The target is a DUF4476 domain-containing protein from Mucilaginibacter.

Target sequence: MKKVLYTALLLALSFGAKLSAEQVRHRFEVPVHQKIQHPKQAMPDEQAHAILAAMQQKGSDGDKVLVLTAGVKDKGITTKQLTPLLKQFAADPGKLVSAKFAYPYTVDYKQYDKLKDLFADEDSKRELESYVSKHDR

Starting binder sequence: LINLIIEVAIQYIKTKNPQQKRANFKLLMDLARRFLASPGMPHYEENKEKLREIFETMLRDGAKEDPDQRREMIEVLRMIP

Folding the sequences together gives this model.
């Protein structure tokens, strides 16, 4: 028991922030749908415009994330429809989490890497590429 | 909601740029407060425990970071008995 405790402590010190991120992902990664079935049909442009208008009424990126995810969930969307929605965010974190959420609902998911041009930070672009690569099979 | 909080927390942990890390934290706190304001949601108690563990993990790694962010996270933890 003591040896296991010391080993765990040493490993934690050796891996710092990287271990913390992996612990969160591993521990709380609910079994996601194992196979992503991207929709074949996008929502009407009128519906995408309604989501945009609702997002424009929100004052924070947090509220905008909630509007976007509620509007896109279980519906189809194109990268052309999604781009104006992502542009509503003031900062990359909201764009990034929303882009990851929307990926399984995107009809033209093969075009998804073009969305990285919406990000200001290079780490955000790399994170999106990594996410798409891990889920695009 | 809890899945969004998990993803934003992972983004926060991985972000090294201070400006981006602060923006991530603000987003995380906005979502966490929305979650705690919705105790009637399905699986609330289970997901509240997940939120507690997320914030405990971030305090362990971020204890040397921003004292205001540390204080805010502790305040959220006090809302989770």
């Amino acid at each position: 028991m003591k040896k296991v405790l010391y080993t765990a402590l040493l490993l934690a010190l050796s891996f710092g922030a990287k271990l913390s991120a992996e612990q969160v992902r591993h521990r709380f990664e609910v079994p996601v749908h194992q196979k992503i079935q991207h929709p074949k049909q996008a929502m009407p442009d009128e519906q995408a415009h309604a989501i945009l208008a609702a997002m424009q009424q929100k004052g924070s990126d947090g509220d905008k994330v909630l509007v976007l995810t509620a509007g896109v969930k279980d519906k189809g969307i194109t990268t052309k429809q999604l781009t104006p929605l992502l542009k509503q965010f003031a900062a990359d974190p909201g764009k990034l989490v929303s882009a990851k959420f929307a990926y399984p609902y995107t009809v033209d998911y093969k075009q998804y890497d073009k969305l990285k041009d919406l990000f200001a930070d290079e780490d955000s672009k790399r994170e999106l590429e990594s996410y798409v690569s891990k889920h695009d099979r | 909601l809890i899945n969004l909080i998990i993803e934003v927390a992972i983004q926060y942990i991985k972000t090294k740029n201070p400006q981006q890390k602060r923006a991530n934290f603000k987003l995380l706190m906005d979502l966490a407060r929305r979650f705690l304001a919705s105790p009637g949601m399905p699986h609330y108690e289970e997901n509240k425990e997940k939120l507690r563990e997320i914030f405990e993990t971030m305090l362990r790694d971020g204890a040397k970071e921003d004292p205001d962010q540390r204080r805010e996270m502790i305040e959220v933890l006090r809302m989770i008995p």

All structures and outcomes here are computed predictions, and none is a laboratory measurement.

The first mutant carries p.Ile54Phe in the binder's third helix, and predicted binding is about the same as for the starting design, which remains the parent sequence. Ile54 rests against target Phe28, and the larger ring reaches target Val24 as well. Elsewhere, binder Asn3 gains a hydrogen bond and binder Asp61 loses one, so the contacts change without a net benefit.

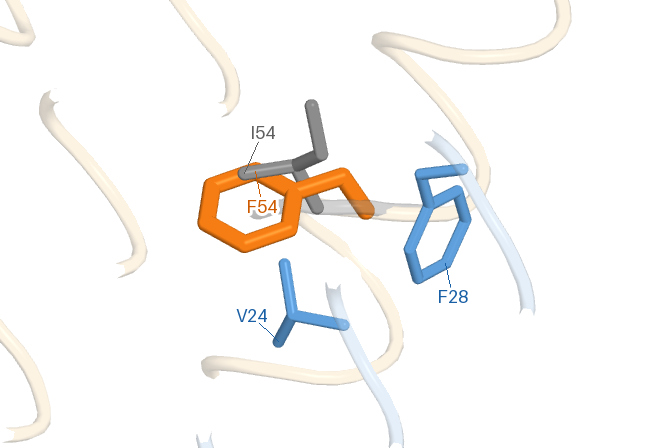
The p.Ile54Phe substitution beside target Val24 and Phe28, with the old side chain gray, the new one orange and target residues blue. In every panel, a dashed line is a polar contact in that particular model; the discussion ignores those that don't recur across predictions.

In helix 2, p.Leu27His is predicted to weaken binding greatly. Leu27 lies against target Pro93, whereas the histidine mutant cannot be placed reliably on the target. There are no new contacts to interpret, but a polar imidazole is plausibly a poor replacement for leucine against a nonpolar proline ring.

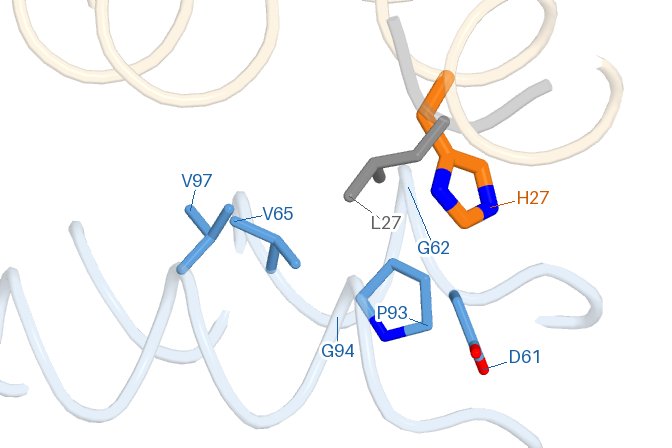
The p.Leu27His substitution among target Asp61, Gly62, Val65, Pro93 and Val97.

Pairing p.Ile10Trp with p.Lys14Met in helix 1 leaves the modelled interaction essentially unchanged. Ile10 touches target Val24 and Arg25, while tryptophan touches Ala21 and Arg25. Methionine also meets target Ala21, giving up the salt bridge from Lys14 to target Glu127. Either that bridge contributes little or the new nonpolar contacts compensate.

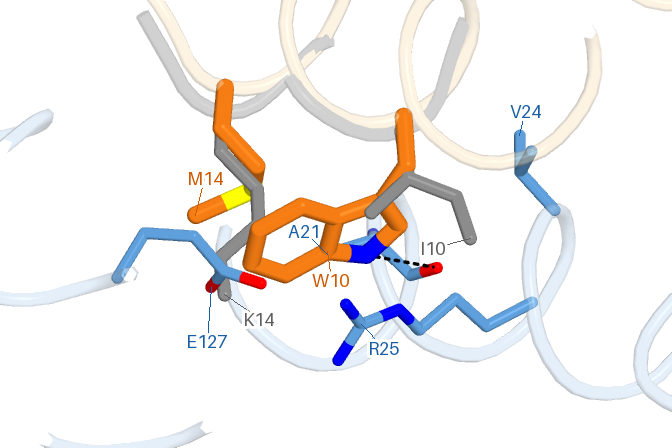
The p.Ile10Trp and p.Lys14Met substitutions with target Ala21, Val24, Arg25 and Glu127.

The next mutant combines p.Gln11Phe in helix 1 with p.Asp61His in helix 3, and predicted binding holds level. Phenylalanine keeps glutamine's contact with target Leu96 and reaches Asp123 and Glu127, but cannot hydrogen bond to the backbone of target Val97. Binder position 61 trades a hydrogen bond to target Ser20 for contact with target Leu13, and the binder settles somewhat differently.

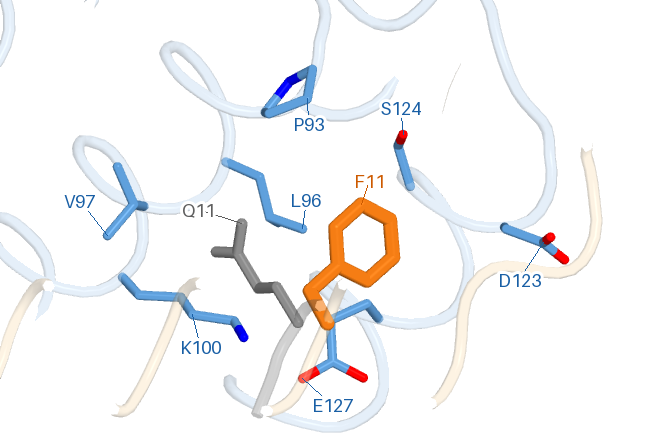
The p.Gln11Phe substitution near target Leu96, Val97, Asp123 and Glu127.

With p.Leu4Met and p.Ile13Phe, both in helix 1, the modelled interaction is about as strong as before. Methionine retains leucine's contacts with target Val65 and Thr69 and adds Val97. Phenylalanine keeps target Ala17 but loses Ser20 and Ala21, showing that a larger side chain need not touch more of the target.

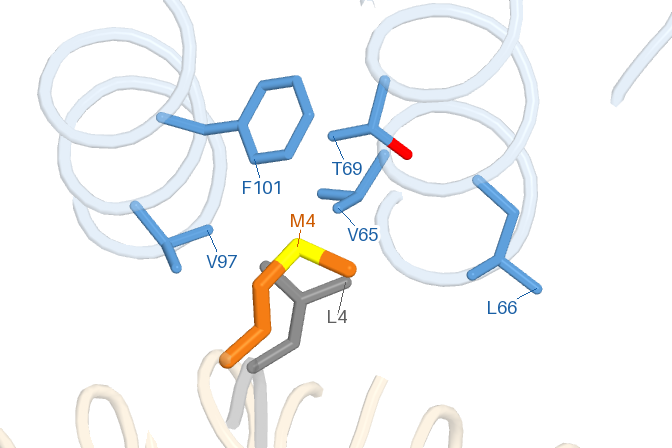
The p.Leu4Met substitution with target Val65, Leu66, Thr69, Val97 and Phe101.

Combining p.Val8Trp in helix 1 with p.Ile54Met makes no appreciable difference to predicted binding. Valine touches target Val97, and the broad indole extends across Pro93 and Leu96 too. However, Met54 has no stable partner in place of target Phe28, and as the binder shifts, its Leu4 leaves target Val65 and Thr69 for Val97. The gains and losses may cancel.

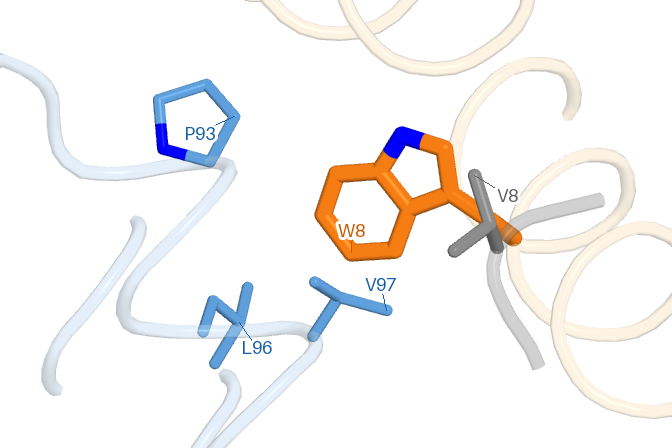
The p.Val8Trp substitution beside target Pro93, Leu96 and Val97.

A mutant bearing p.Gln11Asn and, in helix 2, p.Gln20Met is predicted to bind much like the parent sequence. The shorter amide at position 11 hydrogen bonds to target Lys100 in place of the contacts with Leu96 and Val97. Met20 keeps glutamine's contact with target Asp121 and adds Asp92 and Pro93. The binder also repositions, losing contacts with target Ser20.

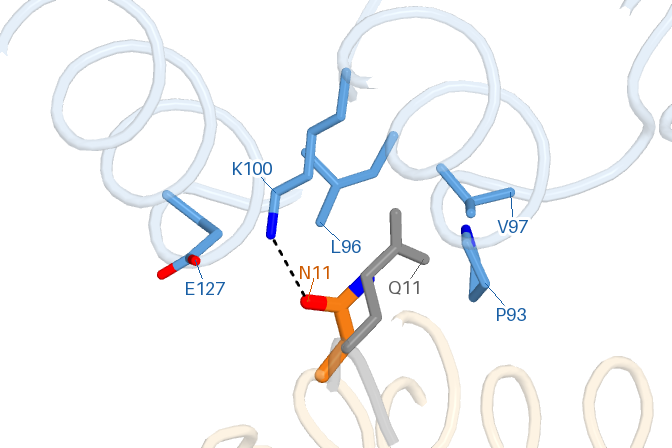
The p.Gln11Asn substitution near target Leu96, Val97 and Lys100.

When p.Gln11Phe is joined by p.Leu31Ser in helix 2, the modelled interaction gets weaker. Phe11 makes the same contacts as in its earlier, neutral pairing, so suspicion falls on position 31, although that substitution is not isolated. Leucine covers target Gly62 and Leu66, while the small, polar serine makes no lasting contact and probably leaves that patch exposed.

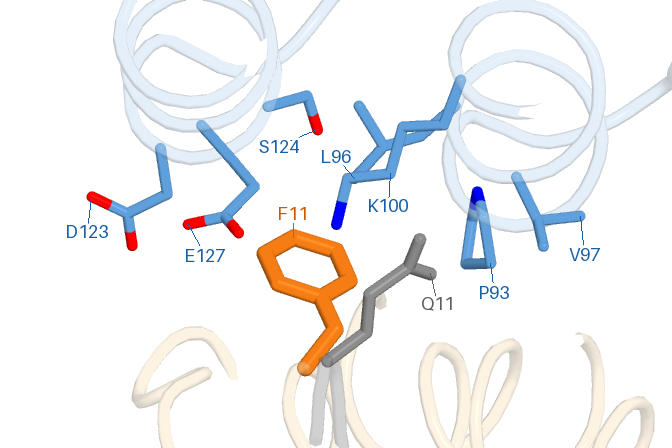
The p.Gln11Phe substitution with target Pro93, Leu96, Asp123 and Glu127.

Pairing p.Gln11Phe with p.Gln20Lys leaves predicted binding where it was. The ring again meets target Leu96, Asp123 and Glu127, and lysine adds a salt bridge to the existing contact with target Asp121. Surface charge pairs often yield little, because both partners must shed favorable interactions with water.

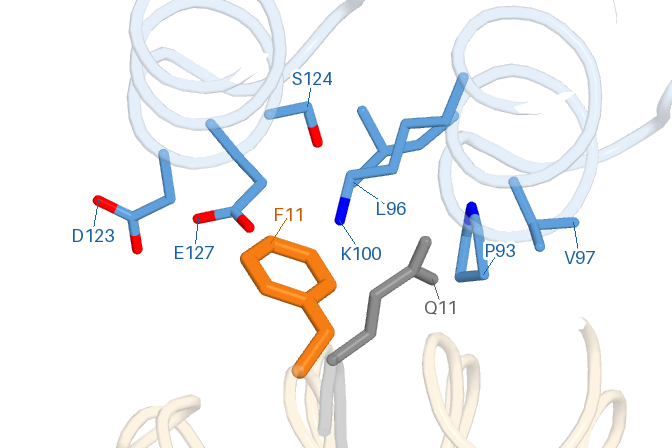
The p.Gln11Phe substitution among target Leu96, Lys100, Asp123 and Glu127.

On its own, p.Gln11Asn neither strengthens nor weakens the modelled interaction noticeably. Asparagine still touches target Leu96 and exchanges the hydrogen bond to the Val97 backbone for one to target Lys100. This site apparently accepts either amide. The starting design is still the parent sequence.

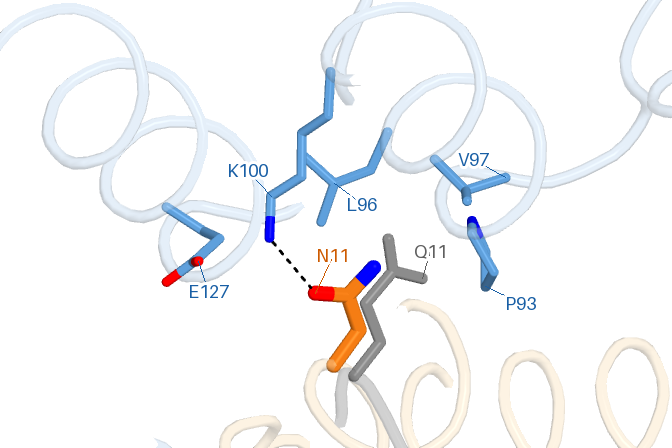
The p.Gln11Asn substitution with target Pro93, Leu96, Val97, Lys100 and Glu127.

The next mutant combines p.Arg34Val in helix 2 with p.Ile54Leu, and the modelled interaction gets stronger. Valine preserves arginine's contact with target Leu66, while Leu54 spans target Val24 and Phe28, where isoleucine touched only Phe28. Binder Asn3 also gains contact with target Val30, including a hydrogen bond to its backbone. This comparison alone cannot divide the credit, and both substitutions enter the parent sequence.

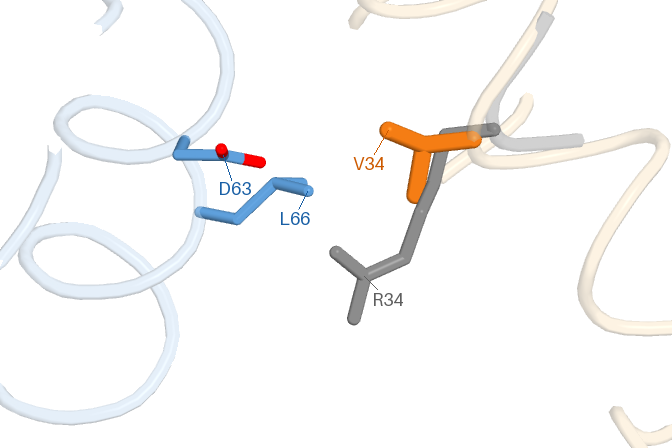
The p.Arg34Val substitution beside target Asp63 and Leu66.

On this background, p.Asn17Arg, in the loop after helix 1, together with p.Leu31Gly is predicted to weaken binding. Asn17 only grazes target Asp121, whereas arginine forms salt bridges with Asp121 and Asp123, though close to the like charge of target Arg126. Glycine loses the contacts with target Gly62 and Leu66 and may also loosen the helix, and binder Val34 loses Leu66 too. The parallel with the serine mutant suggests that removing Leu31 is costly.

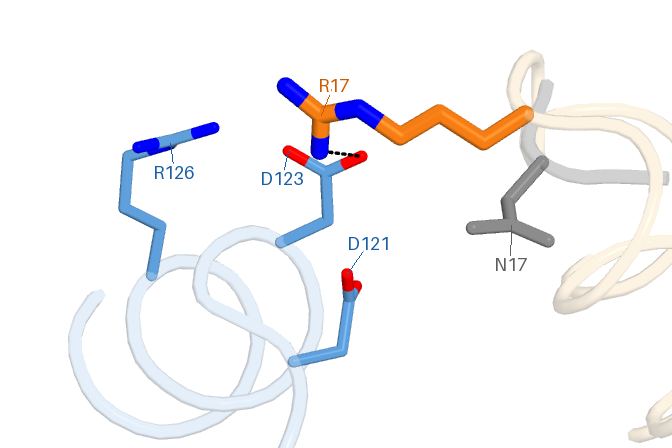
The p.Asn17Arg substitution near target Asp121, Asp123 and Arg126.

The reversion p.Val34Arg leaves predicted binding about the same, so the parent sequence keeps valine. Both residues touch target Leu66, and arginine's added salt bridge to target Asp63 brings no clear benefit. This points to Leu54 as the source of the earlier gain. Since Phe54 reached the same target residues without helping, leucine's shape may matter, but the contacts alone do not explain the difference.

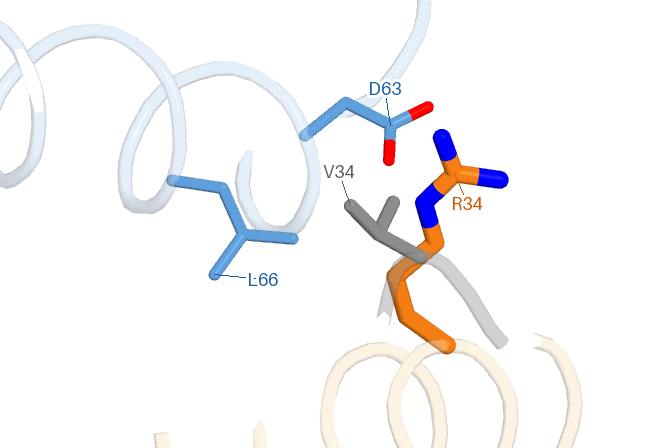
The p.Val34Arg substitution with target Asp63 and Leu66.

With p.Ile10Val and, in helix 2, p.Asp30Ser, the modelled interaction holds steady. Valine is smaller than isoleucine but still reaches target Val24 and Arg25. Serine, like aspartate, is short and only skims target Ser60 and Gly62, so neither position changes partners.

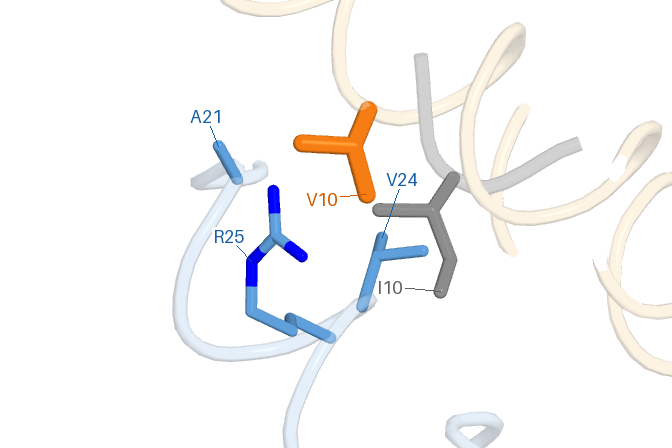
The p.Ile10Val substitution beside target Ala21, Val24 and Arg25.

The single substitution p.Asp30Gln is predicted to strengthen binding and joins the parent sequence. Where aspartate hardly reaches the surface, glutamine lies against target Gly62 and hydrogen bonds to its backbone. Removing a negative charge near target Asp61 and Asp63 might help, but serine also removed it, with no gain in that double mutant. The reach of the longer amide is the likelier explanation.

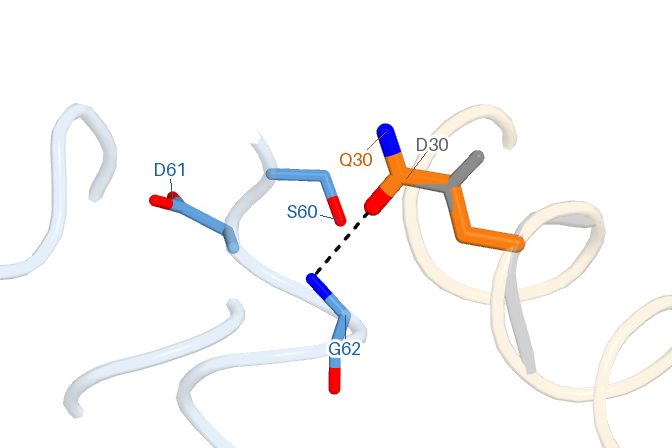
The p.Asp30Gln substitution near target Ser60, Asp61 and Gly62.

At the neighboring position, p.Leu31Lys makes the modelled interaction much weaker. Lysine still touches target Gly62, even hydrogen bonding to its backbone, but exchanges target Leu66 for Val65. Binder Asn3 also loses target Val30, and binder Leu27 loses target Asp61. Placing a charge against this nonpolar patch probably costs more than a hydrogen bond repays. Serine, glycine and lysine here all lose the contact with target Leu66.

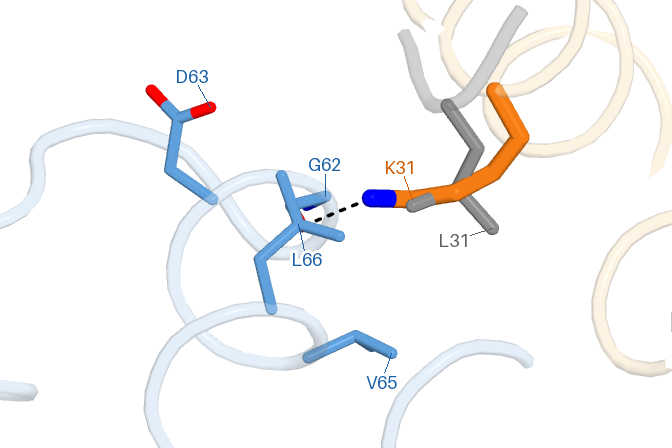
The p.Leu31Lys substitution among target Gly62, Asp63, Val65 and Leu66.

Combining p.Leu1Met, at the binder's N terminus, with p.Val34Arg is predicted to strengthen binding, and both are carried forward. Leu1 scarcely reaches target Leu66, whereas the longer, flexible methionine settles against it. Arg34 keeps its own contact with Leu66 and bridges to target Asp63, and binder Leu4 regains target Val65. Arginine alone was neutral earlier, which favors Met1 as the cause, but that comparison lacked Gln30, so a joint effect remains possible.

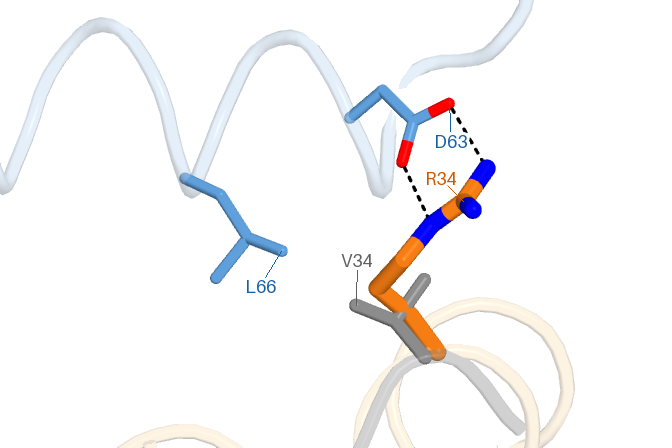
The p.Val34Arg substitution beside target Asp63 and Leu66.

Taken alone, p.Asn17Arg has no clear effect on predicted binding and is not kept. In this parent sequence Asn17 already hydrogen bonds to target Asp121, and arginine replaces that bond with salt bridges to target Asp121 and Asp123. The neutral result supports the inference that Gly31 caused the loss when the two came together.

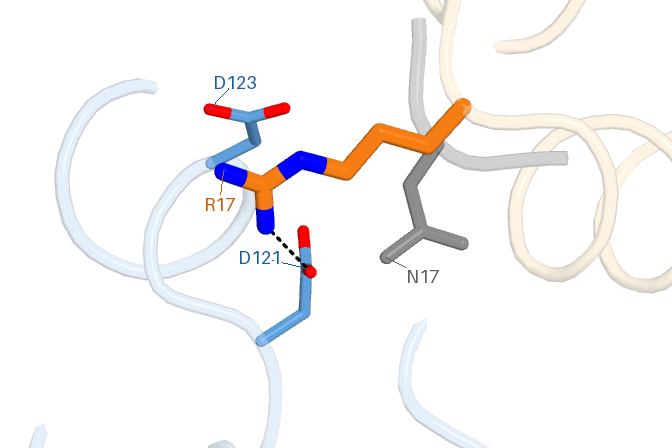
The p.Asn17Arg substitution with target Asp121 and Asp123.

The best design overall differs from the start by p.Leu1Met, p.Asp30Gln and p.Ile54Leu, with Arg34 restored. Its interface is modelled with confidence, and its predicted binding is far stronger than that of the starting design.

Final binder sequence: MINLIIEVAIQYIKTKNPQQKRANFKLLMQLARRFLASPGMPHYEENKEKLRELFETMLRDGAKEDPDQRREMIEVLRMIP

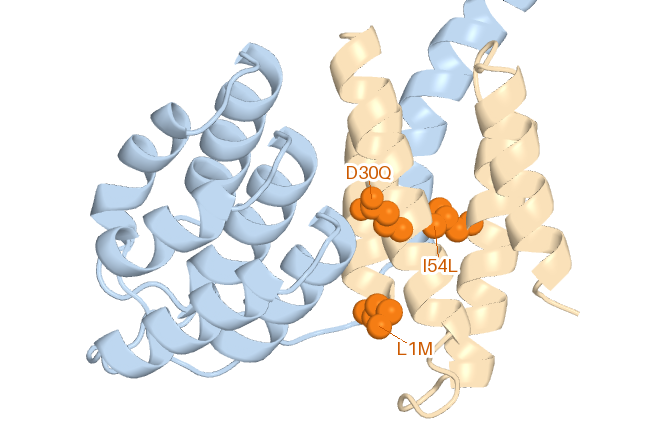
The whole final complex, with the target pale blue, the binder pale orange and the side chains that differ from the start as orange spheres.

For this target, the predictions favor well-fitted aliphatic side chains on its nonpolar patches. Binder Leu27 against target Pro93 and binder Leu31 against target Gly62 and Leu66 appear to carry the interface. Leucine is also the preferred residue tried at binder position 54, across target Val24 and Phe28, and methionine at position 1 probably helps cover target Leu66. Binder position 30 favors glutamine, a neutral hydrogen bonding side chain long enough to reach the backbone of target Gly62.

Other binder positions are more permissive: 34 takes valine or arginine, 17 takes asparagine or arginine, and 11 takes either amide and apparently phenylalanine. Extra salt bridges to the target's aspartates bring no predicted gain by themselves, and neither do the mutants with larger aromatic rings. The choices to avoid, according to the predictions, are histidine at binder position 27 and a very small or positively charged residue at position 31.